Designing a minibinder for a Blautia cupin

The target is a cupin from Blautia.

Target sequence: MEKISLAKRSGFEVIHNSVGWRIAVHAYEEKTNGITAFTEWGVHEDSQEAFVLLKGKAWLALSEQGTDPGDYQLYALEKDGLYVVQEKEYHSIILAPGSQVLIMENLDMSNTRKKPVDPKVIQEIRDKLKR

Starting minibinder: GDDEDEEDSGESDEEERRVAQQVLKIVKEMEKTGDYSKAMKELQKVLKKNESLVFEVVQFLKKNGVSSFMIALVELAAILVKLEEEEDQ

This is the structural model for those sequences.
Amino acid sequence: MEKISLAKRSGFEVIHNSVGWRIAVHAYEEKTNGITAFTEWGVHEDSQEAFVLLKGKAWLALSEQGTDPGDYQLYALEKDGLYVVQEKEYHSIILAPGSQVLIMENLDMSNTRKKPVDPKVIQEIRDKLKR
Amino acid sequence: GDDEDEEDSGESDEEERRVAQQVLKIVKEMEKTGDYSKAMKELQKVLKKNESLVFEVVQFLKKNGVSSFMIALVELAAILVKLEEEEDQ
């Protein structure tokens, strides 16, 4: 098994491929995963996704399944936590500056969709993260 | 390793199987409870002490019909162990 170093990572980088799954690092980038980038829910119809906090602070926002997103929950990731998004759960990951998460996701993205986040929800989450 | 060419080290093969069965039990419990964070901590503890066996454990899980998602989670645990060790240098 190859040695892996995370000391100066930025952006997205796949670090391991399993059968049908990839494990990758998402490093903070405001336009991609910062709070001002939180405008859309993602959803995977056919696969789970897992998140682990590596460094800094991050939040996982989850919304109910359905034709449209519904009520939401906001989880602050803890260092030793493993957070699993189920099939059909609307989700978004938000990173603070200097933060990194590991993700595990299916290589088959053919049934992945995006839906807009309600502006009221955007403002509510922004207000929560400011505090 | 290959457990057929290790007949005179059969106790080593049994230890591999015991570790693999321990991991399988953790995976099964995770499926039942949905407590992924607890299972991840338990996996890391087992794999930290058995890093040389990770490949064999993964092969055992595949042979026992464990889903690709759960196998990838076990590999994620192994990666987290390795990352932790590299930062502790």
């Amino acid at each position: 098994m190859e040695k892996i170093s995370l000391a100066k990572r930025s952006g997205f980088e796949v670090i391991h491929n399993s059968v049908g799954w990839r494990i990758a690092v998402h490093a903070y980038e405001e336009k991609t995963n910062g709070i001002t980038a939180f405008t859309e829910w993602g959803v995977h119809e056919d696969s789970q996704e897992a998140f682990v906090l590596l460094k800094g602070k991050a939040w996982l926002a989850l919304s109910e399944q359905g034709t449209d997103p519904g009520d939401y929950q906001l989880y602050a990731l803890e260092k030793d936590g493993l957070y699993v998004v189920q099939e059909k759960e609307y989700h978004s990951i938000i990173l603070a500056p200097g933060s990194q998460v590991l993700i595990m996701e299916n290589l088959d993205m053919s049934n992945t969709r995006k839906k807009p986040v309600d502006p009221k929800v955007i403002q509510e989450i922004r207000d929560k993260l400011k505090r | 390793g290959d457990d057929e060419d290790e007949e005179d080290s059969g106790e080593s093969d049994e230890e591999e199987r015991r570790v693999a069965q321990q991991v399988l039990k953790i995976v099964k419990e995770m499926e039942k409870t949905g407590d992924y964070s607890k299972a991840m901590k338990e996996l890391q503890k087992v794999l930290k002490k058995n890093e040389s066996l990770v490949f064999e454990v993964v092969q055992f899980l595949k042979k026992n019909g464990v889903s690709s998602f759960m196998i990838a989670l076990v590999e994620l645990a192994a990666i987290l162990v390795k990352l932790e060790e590299e930062e502790d240098q």

All structures and binding effects here are computed rather than measured, and could be mistaken.

Step 1. The binder mutations are K41->F + F69->L + L73->V + L76->Y. K41 rests on target D80, while the other three cover a largely nonpolar patch of the target: W21, I23, Q48, L82, V84, L102 and M104. If these were the only differences from the starting design, would predicted binding remain the same? No, it would fall sharply, and no reliable bound structure emerges. Shrinking two nonpolar side chains while enlarging a neighbor may spoil the fit.

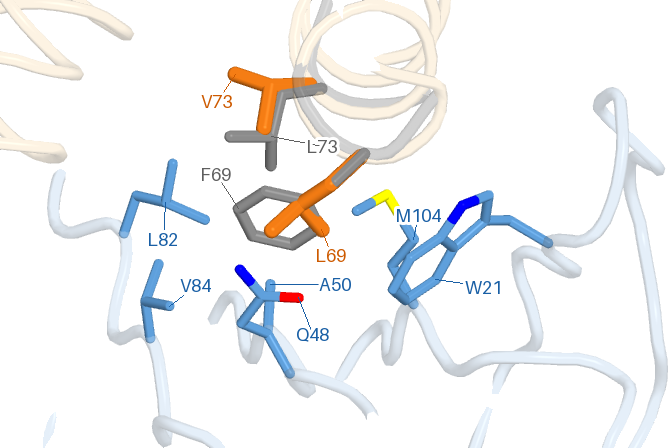
F69->L + L73->V overlaid on the earlier pose near target W21, L82, V84 and M104, with old side chains gray, new ones orange and target residues blue. Dashes in these pictures mark polar contacts in a single prediction; only those that persist from model to model count as bonds in the text.

Step 2. Binder A72 sits against target W21 and M104, and E86 grazes target I4. Should we expect A72->M + E86->Q to leave binding intact, or change it? Change it, much for the worse: the prediction finds no convincing placement. Methionine may be too long for the space alanine occupies.

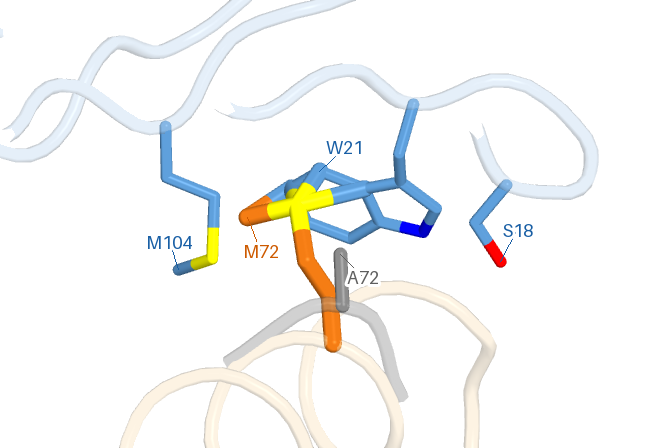
A72->M with target S18, W21 and M104.

Step 3. In the binder's fourth helix, L76 meets target I23 and L102, and L83 meets target I4 and L6. Is the L76->I + L83->I variant predicted to bind less or more avidly than the running best? More avidly, and it becomes the running best. The old contacts persist, I76 adds target M104, I83 adds target L54, and binder E87 settles against target L6. Isoleucine branches closer to the backbone, which may suit this nonpolar surface at one or both positions.

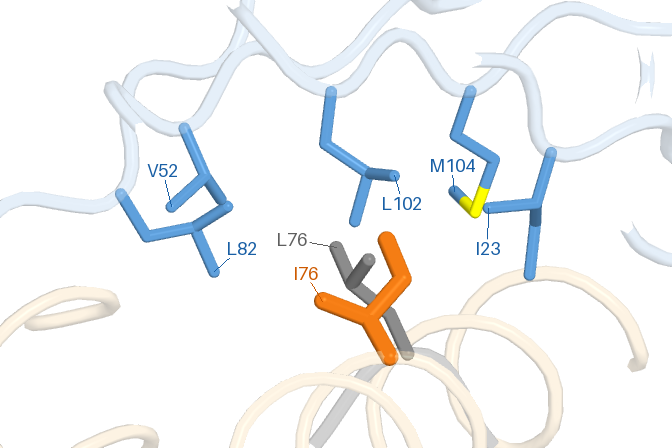
L76->I with target I23, L102 and M104.

Step 4. Next comes M40->V + K41->M + E75->V + K82->S. Binder M40, K41 and K82 touch target L82, D80 and M1 respectively, and E75 hydrogen-bonds to target H16 and S18. Would predicted binding stay the same? No, it would drop steeply, leaving the binder's position uncertain. Valine cannot make E75's hydrogen bonds, one plausible cause among several.

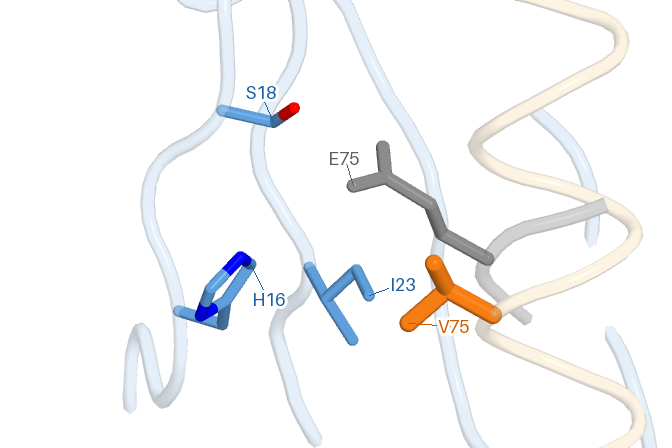
E75->V with target H16, S18 and I23.

Step 5. Consider S68->K + A72->G + E75->A + I76->L. Binder S68 hydrogen-bonds to target W21 and E75 to target H16 and S18, while A72 and I76 share target M104. Should we expect binding to survive intact, or change? It is predicted to become far worse. Those hydrogen bonds vanish: K68 lies against target G20, and A75 against target W21. G72 only brushes the surface, L76 misses target M104, and binder F69, I83 and E86 also lose contacts. Losing E75's polar anchor may help loosen the whole helix.

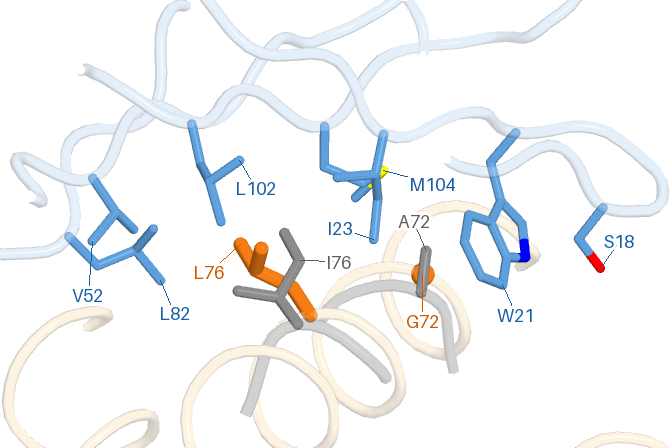
I76->L + A72->G with target W21, I23, L102 and M104.

Step 6. Binder M40 leans on target L82 and K41 on target D80, while Q21 and Q44 have no lasting contact. Would Q21->R + M40->L + K41->R + Q44->K bind less or more avidly in the prediction? More avidly, and all four are carried forward. K44 forms a salt bridge with target D80, L40 spans target D80 and L82, R41 just skims D80, and R21 makes no steady contact. Charge pairing may explain the gain, even though binder E84 now sits near the like-charged D80 and E87 loses its hold on target L6.

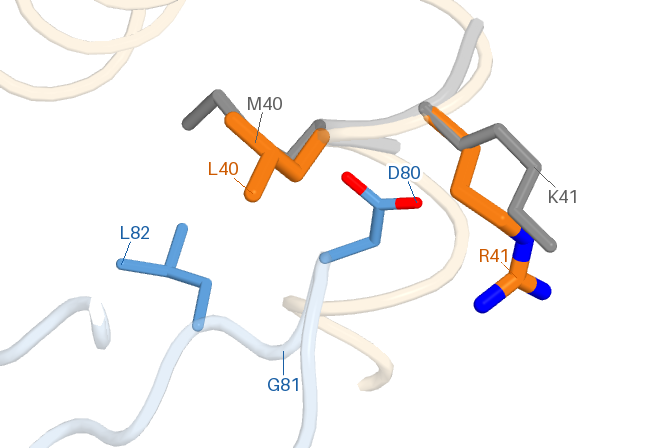
M40->L + K41->R with target D80, G81 and L82.

Step 7. Now take L40->E + K62->V + I79->E + I83->V. Binder L40 touches target D80 and L82, and K62 grazes target V19. I79 covers target I15, H16 and I23, and I83 covers target I4, L6 and L54. With only these differences, would computed binding hold? No, it would decrease greatly, with no dependable pose. E40 could repel target D80, and E79 would put a charge among mostly nonpolar neighbors.

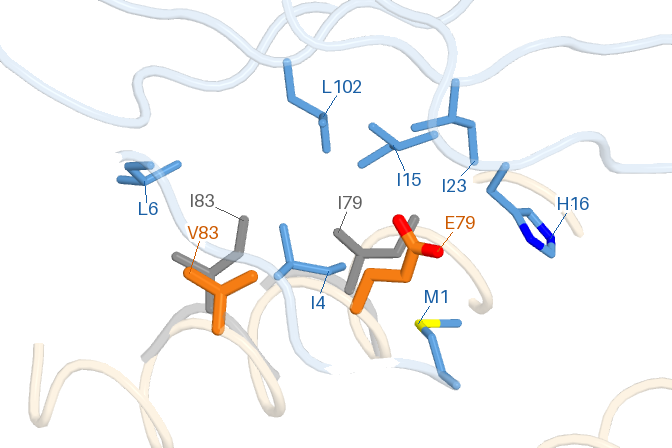
I79->E + I83->V overlaid on the earlier pose near target I4, L6, I15, H16 and I23.

Step 8. Binder S37 hydrogen-bonds to the backbone of target L82, and E87 lightly touches target L6. Should we expect S37->Q + E87->M to preserve binding, or change it? Change it, for the worse, according to the prediction. Q37 keeps the bond and adds target G81, while M87 is as peripheral as before. These contacts do not explain the decline.

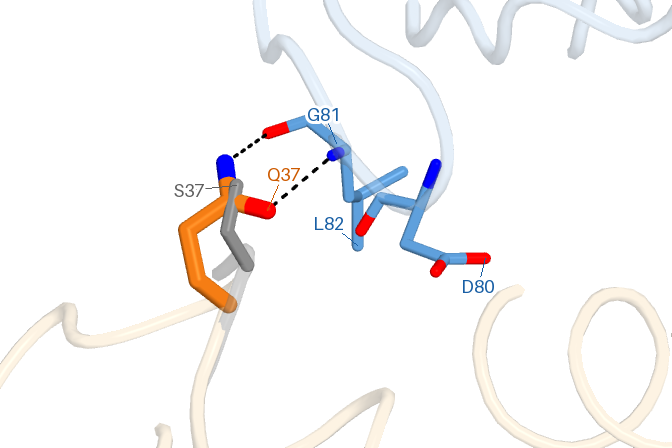
S37->Q with target D80, G81 and L82.

Step 9. S37->T + V58->Q alters the same partner of target L82, plus a binder residue with no regular target contact. Is this variant predicted to bind less or more avidly? About equally, so the running best stands. T37 keeps the backbone bond and reaches target G81, Q58 stays unengaged, and binder E75 loses some packing against target H16. Threonine probably substitutes well because it is also small and carries a hydroxyl.

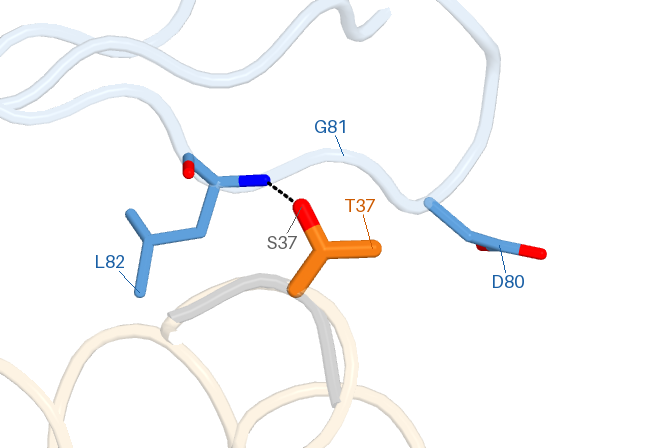
S37->T with target D80, G81 and L82.

Step 10. S37->T + S68->K replaces the binder serines that hydrogen-bond to target L82 and W21. Would predicted binding remain the same? Yes, roughly, and neither mutation is kept. T37 behaves as before, while K68 gives up its bond and lies against target V19. That bond seems dispensable, so S68->K alone is unlikely to explain step 5.

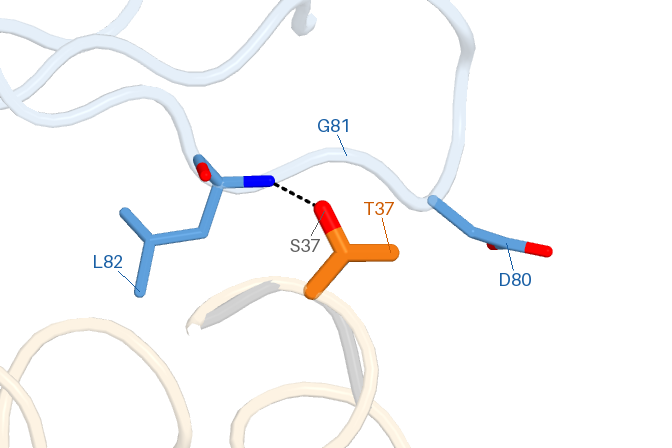
S37->T beside target G81 and L82.

Step 11. Try E75->A + I76->V + A78->Y + I83->V. Binder E75 bonds to target H16 and S18, I76 and I83 cover the nonpolar stretch from target M104 to I4, and A78 has no steady partner. Should we expect binding to stay intact, or change? The prediction is far worse, with no trustworthy complex. Removing E75's bonds while shortening two isoleucines may strip away too much of the interface.

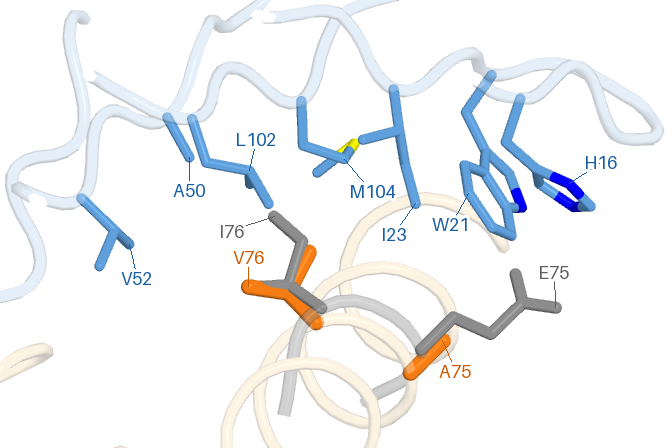
I76->V + E75->A with target H16, I23, L102 and M104.

Step 12. Binder I76 contacts target I23, L102 and M104, and E86 rests along target K3 and I4. Does I76->L + E86->A bind less or more avidly in the model? About equally, and it is not adopted. L76 retains target L102 and M104 but loses I23, and A86 just brushes target I4. Either isomer appears to serve at 76, hinting that I83 mattered more in step 3.

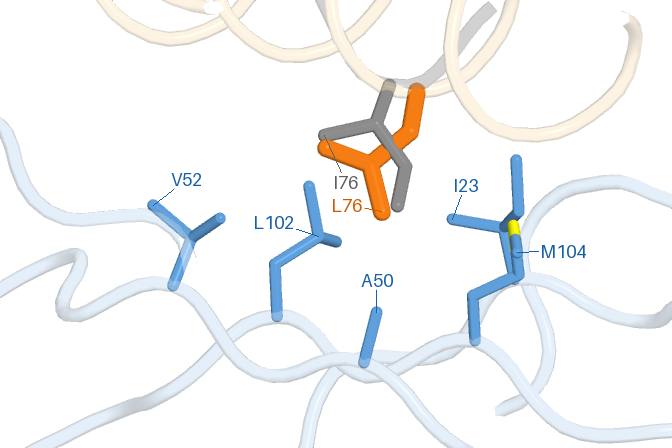
I76->L with target I23, L102 and M104.

Step 13. Here the set is L40->H + S68->A + F69->Y + E87->H. Binder L40 meets target D80 and L82, S68 bonds to target W21, F69 nestles among target W21, Q48, V84 and M104, and E87 skims target L6. Would predicted binding be unchanged? No, it would be much weaker. H40 keeps both contacts and H87 sits closer against target L6, but A68 loses the bond and Y69 loses target V84. Tyrosine's hydroxyl may fit poorly here, though these modest changes do not clearly account for so large a fall.

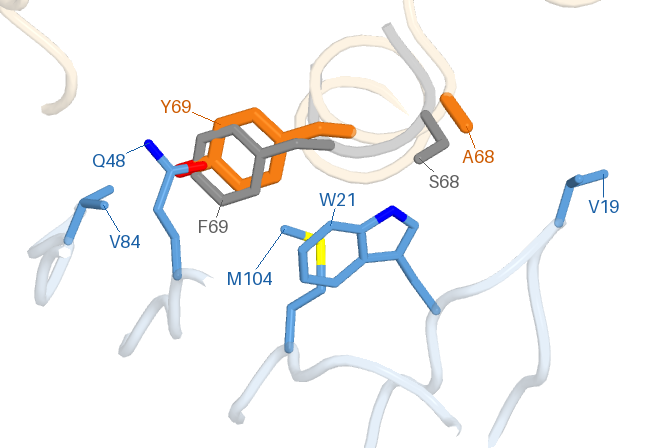
F69->Y + S68->A with target W21, Q48, V84 and M104.

Step 14. Binder L40 lies over target D80 and L82, and L80 over target V52. Should we expect L40->N + L80->H to leave binding intact, or change it? Leave it about intact, the prediction says, so the running best stays. N40 still touches target L82 and hydrogen-bonds to the backbone of target D80, while H80 meets target V52 and L54. Both sites seem able to accept a polar side chain that maintains the packing.

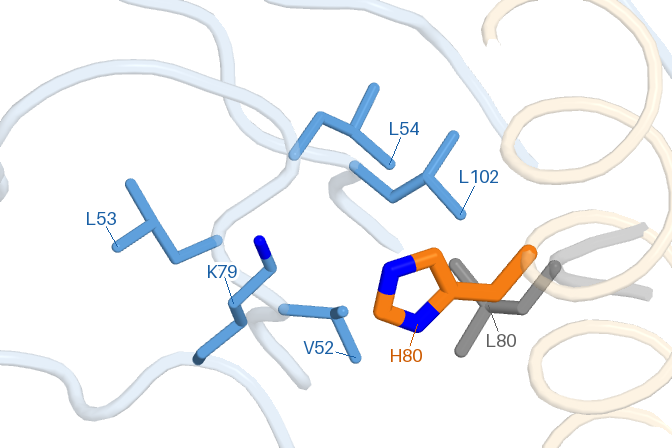
L80->H with target V52 and L54.

Step 15. Binder L73 sits between target L82 and M104, and L80 touches target V52. Is L73->R + L80->M predicted to bind less or more avidly? Far less avidly, with no settled binding mode. Since position 80 accepts histidine, the likelier cause is arginine's charge between two nonpolar side chains.

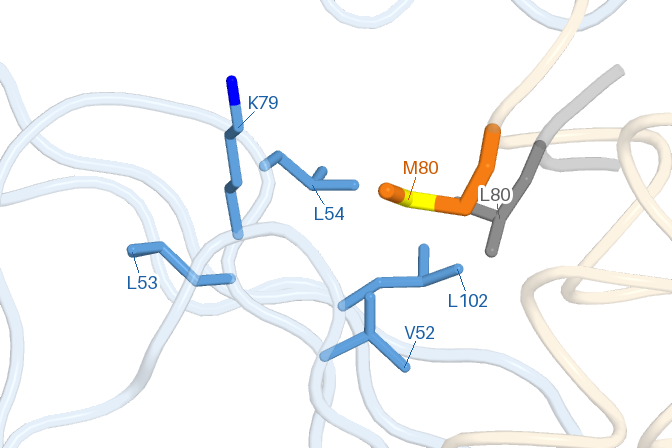
L80->M with target V52 and L54.

Step 16. Take Y36->H + F69->V + I71->H + E87->N. Binder Y36 covers target L82 and V84, and F69 adjoins it, reaching target V84 and W21 among others. I71 and E87 only graze target S18 and L6. Would computed binding remain the same? No, it would fall a long way, and the binder cannot be placed reliably. Shrinking both aromatic side chains probably leaves their shared patch poorly covered.

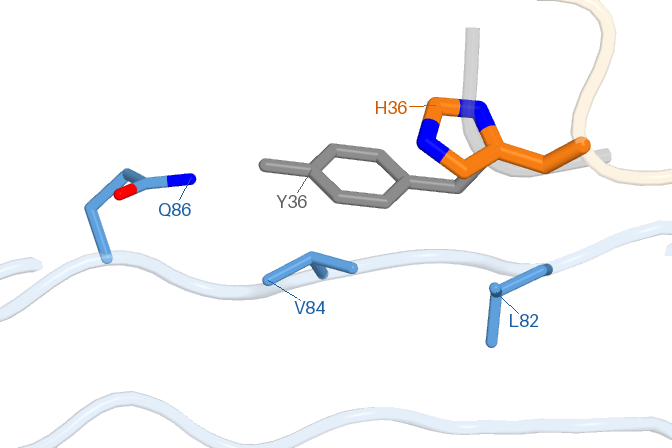
Y36->H with target L82, V84 and Q86.

Step 17. In E16->A + S37->T + S68->P + A72->G, binder E16 has no stable contact, S37 and S68 bond to target L82 and W21, and A72 touches target W21 and M104. Should we expect binding to stay intact, or change? It is predicted to stay about the same, and the set is not kept. T37 retains its bond, P68 and G72 make only glancing contacts, and binder I79 loses target H16. With the other mutations of step 5 now each tolerated elsewhere, E75->A becomes the leading suspect there.

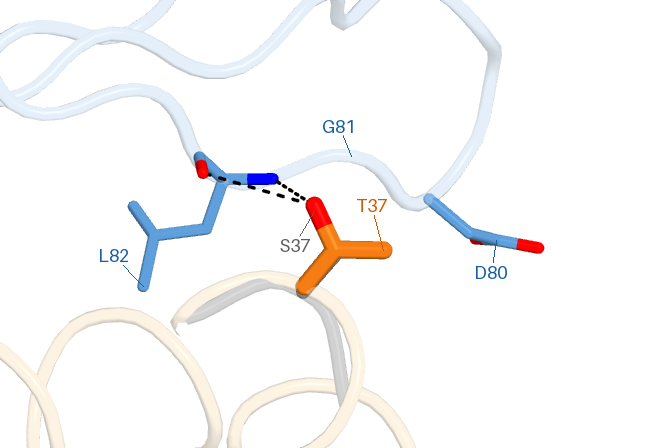
S37->T near target D80, G81 and L82.

Step 18. Binder S37 and S68 bond to target L82 and W21, K82 touches target I4, and E84 lies near target D80. Would S37->F + S68->F + K82->L + E84->K be predicted to bind less or more avidly? Much less avidly. Both bonds disappear, as F37 spreads over target E78, G81 and Y83 and F68 meets target V19. Binder L82 shifts to target M1 and K3, K84 grazes target I4, and binder I79, I83 and E86 lose contacts. The bulky rings may displace the binder, outweighing any relief of charge repulsion.

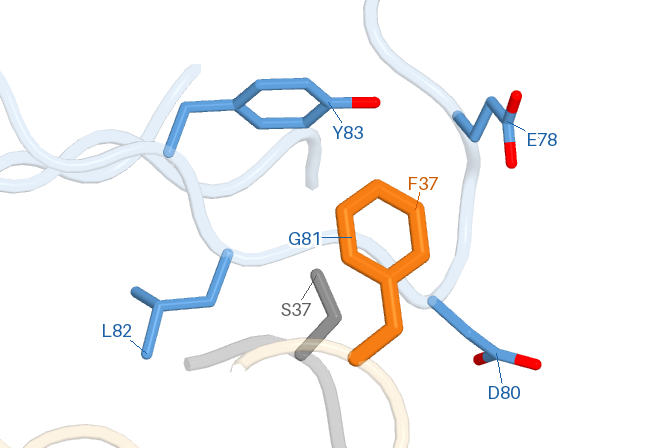
S37->F with target E78, G81, L82 and Y83.

The overall best is the design from step 6, carrying Q21->R + M40->L + K41->R + Q44->K + L76->I + L83->I. It is predicted to bind far better than the start, with a confidently modelled interface.

Final minibinder: GDDEDEEDSGESDEEERRVARQVLKIVKEMEKTGDYSKALRELKKVLKKNESLVFEVVQFLKKNGVSSFMIALVEIAAILVKIEEEEDQ

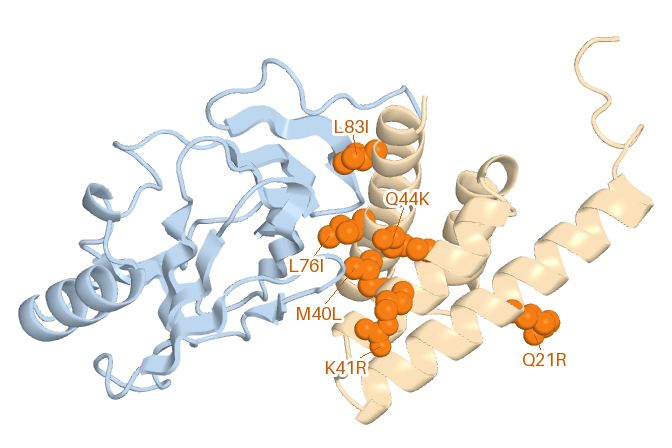
The final complex, with the target pale blue, the binder pale orange and side chains that differ from the start as orange spheres.

The predictions favor a binder that covers the target's nonpolar strands with closely fitting side chains, though grouped mutations make each preference an inference. Binder Y36, F69 and L73 cover target W21, L82, V84 and M104, beside a small residue at binder 72. Isoleucine or leucine at 76 and isoleucine at 79 and 83 continue the strip across target L102, I23, I15, L54, L6 and I4.

Around that strip, they favor binder E75 for target H16 and S18, serine or threonine at 37 for the backbone of target L82, and lysine at 44 opposite target D80. There is more latitude at binder 40 (leucine or asparagine), 68 (serine, lysine or proline), 80 (leucine or histidine) and 86 (glutamate or alanine). The changes to avoid are those seen in variants with much weaker predicted binding: losing E75, replacing F69, adding bulk at 37 or 72, shrinking several core side chains together, and placing charge at 73 or 79.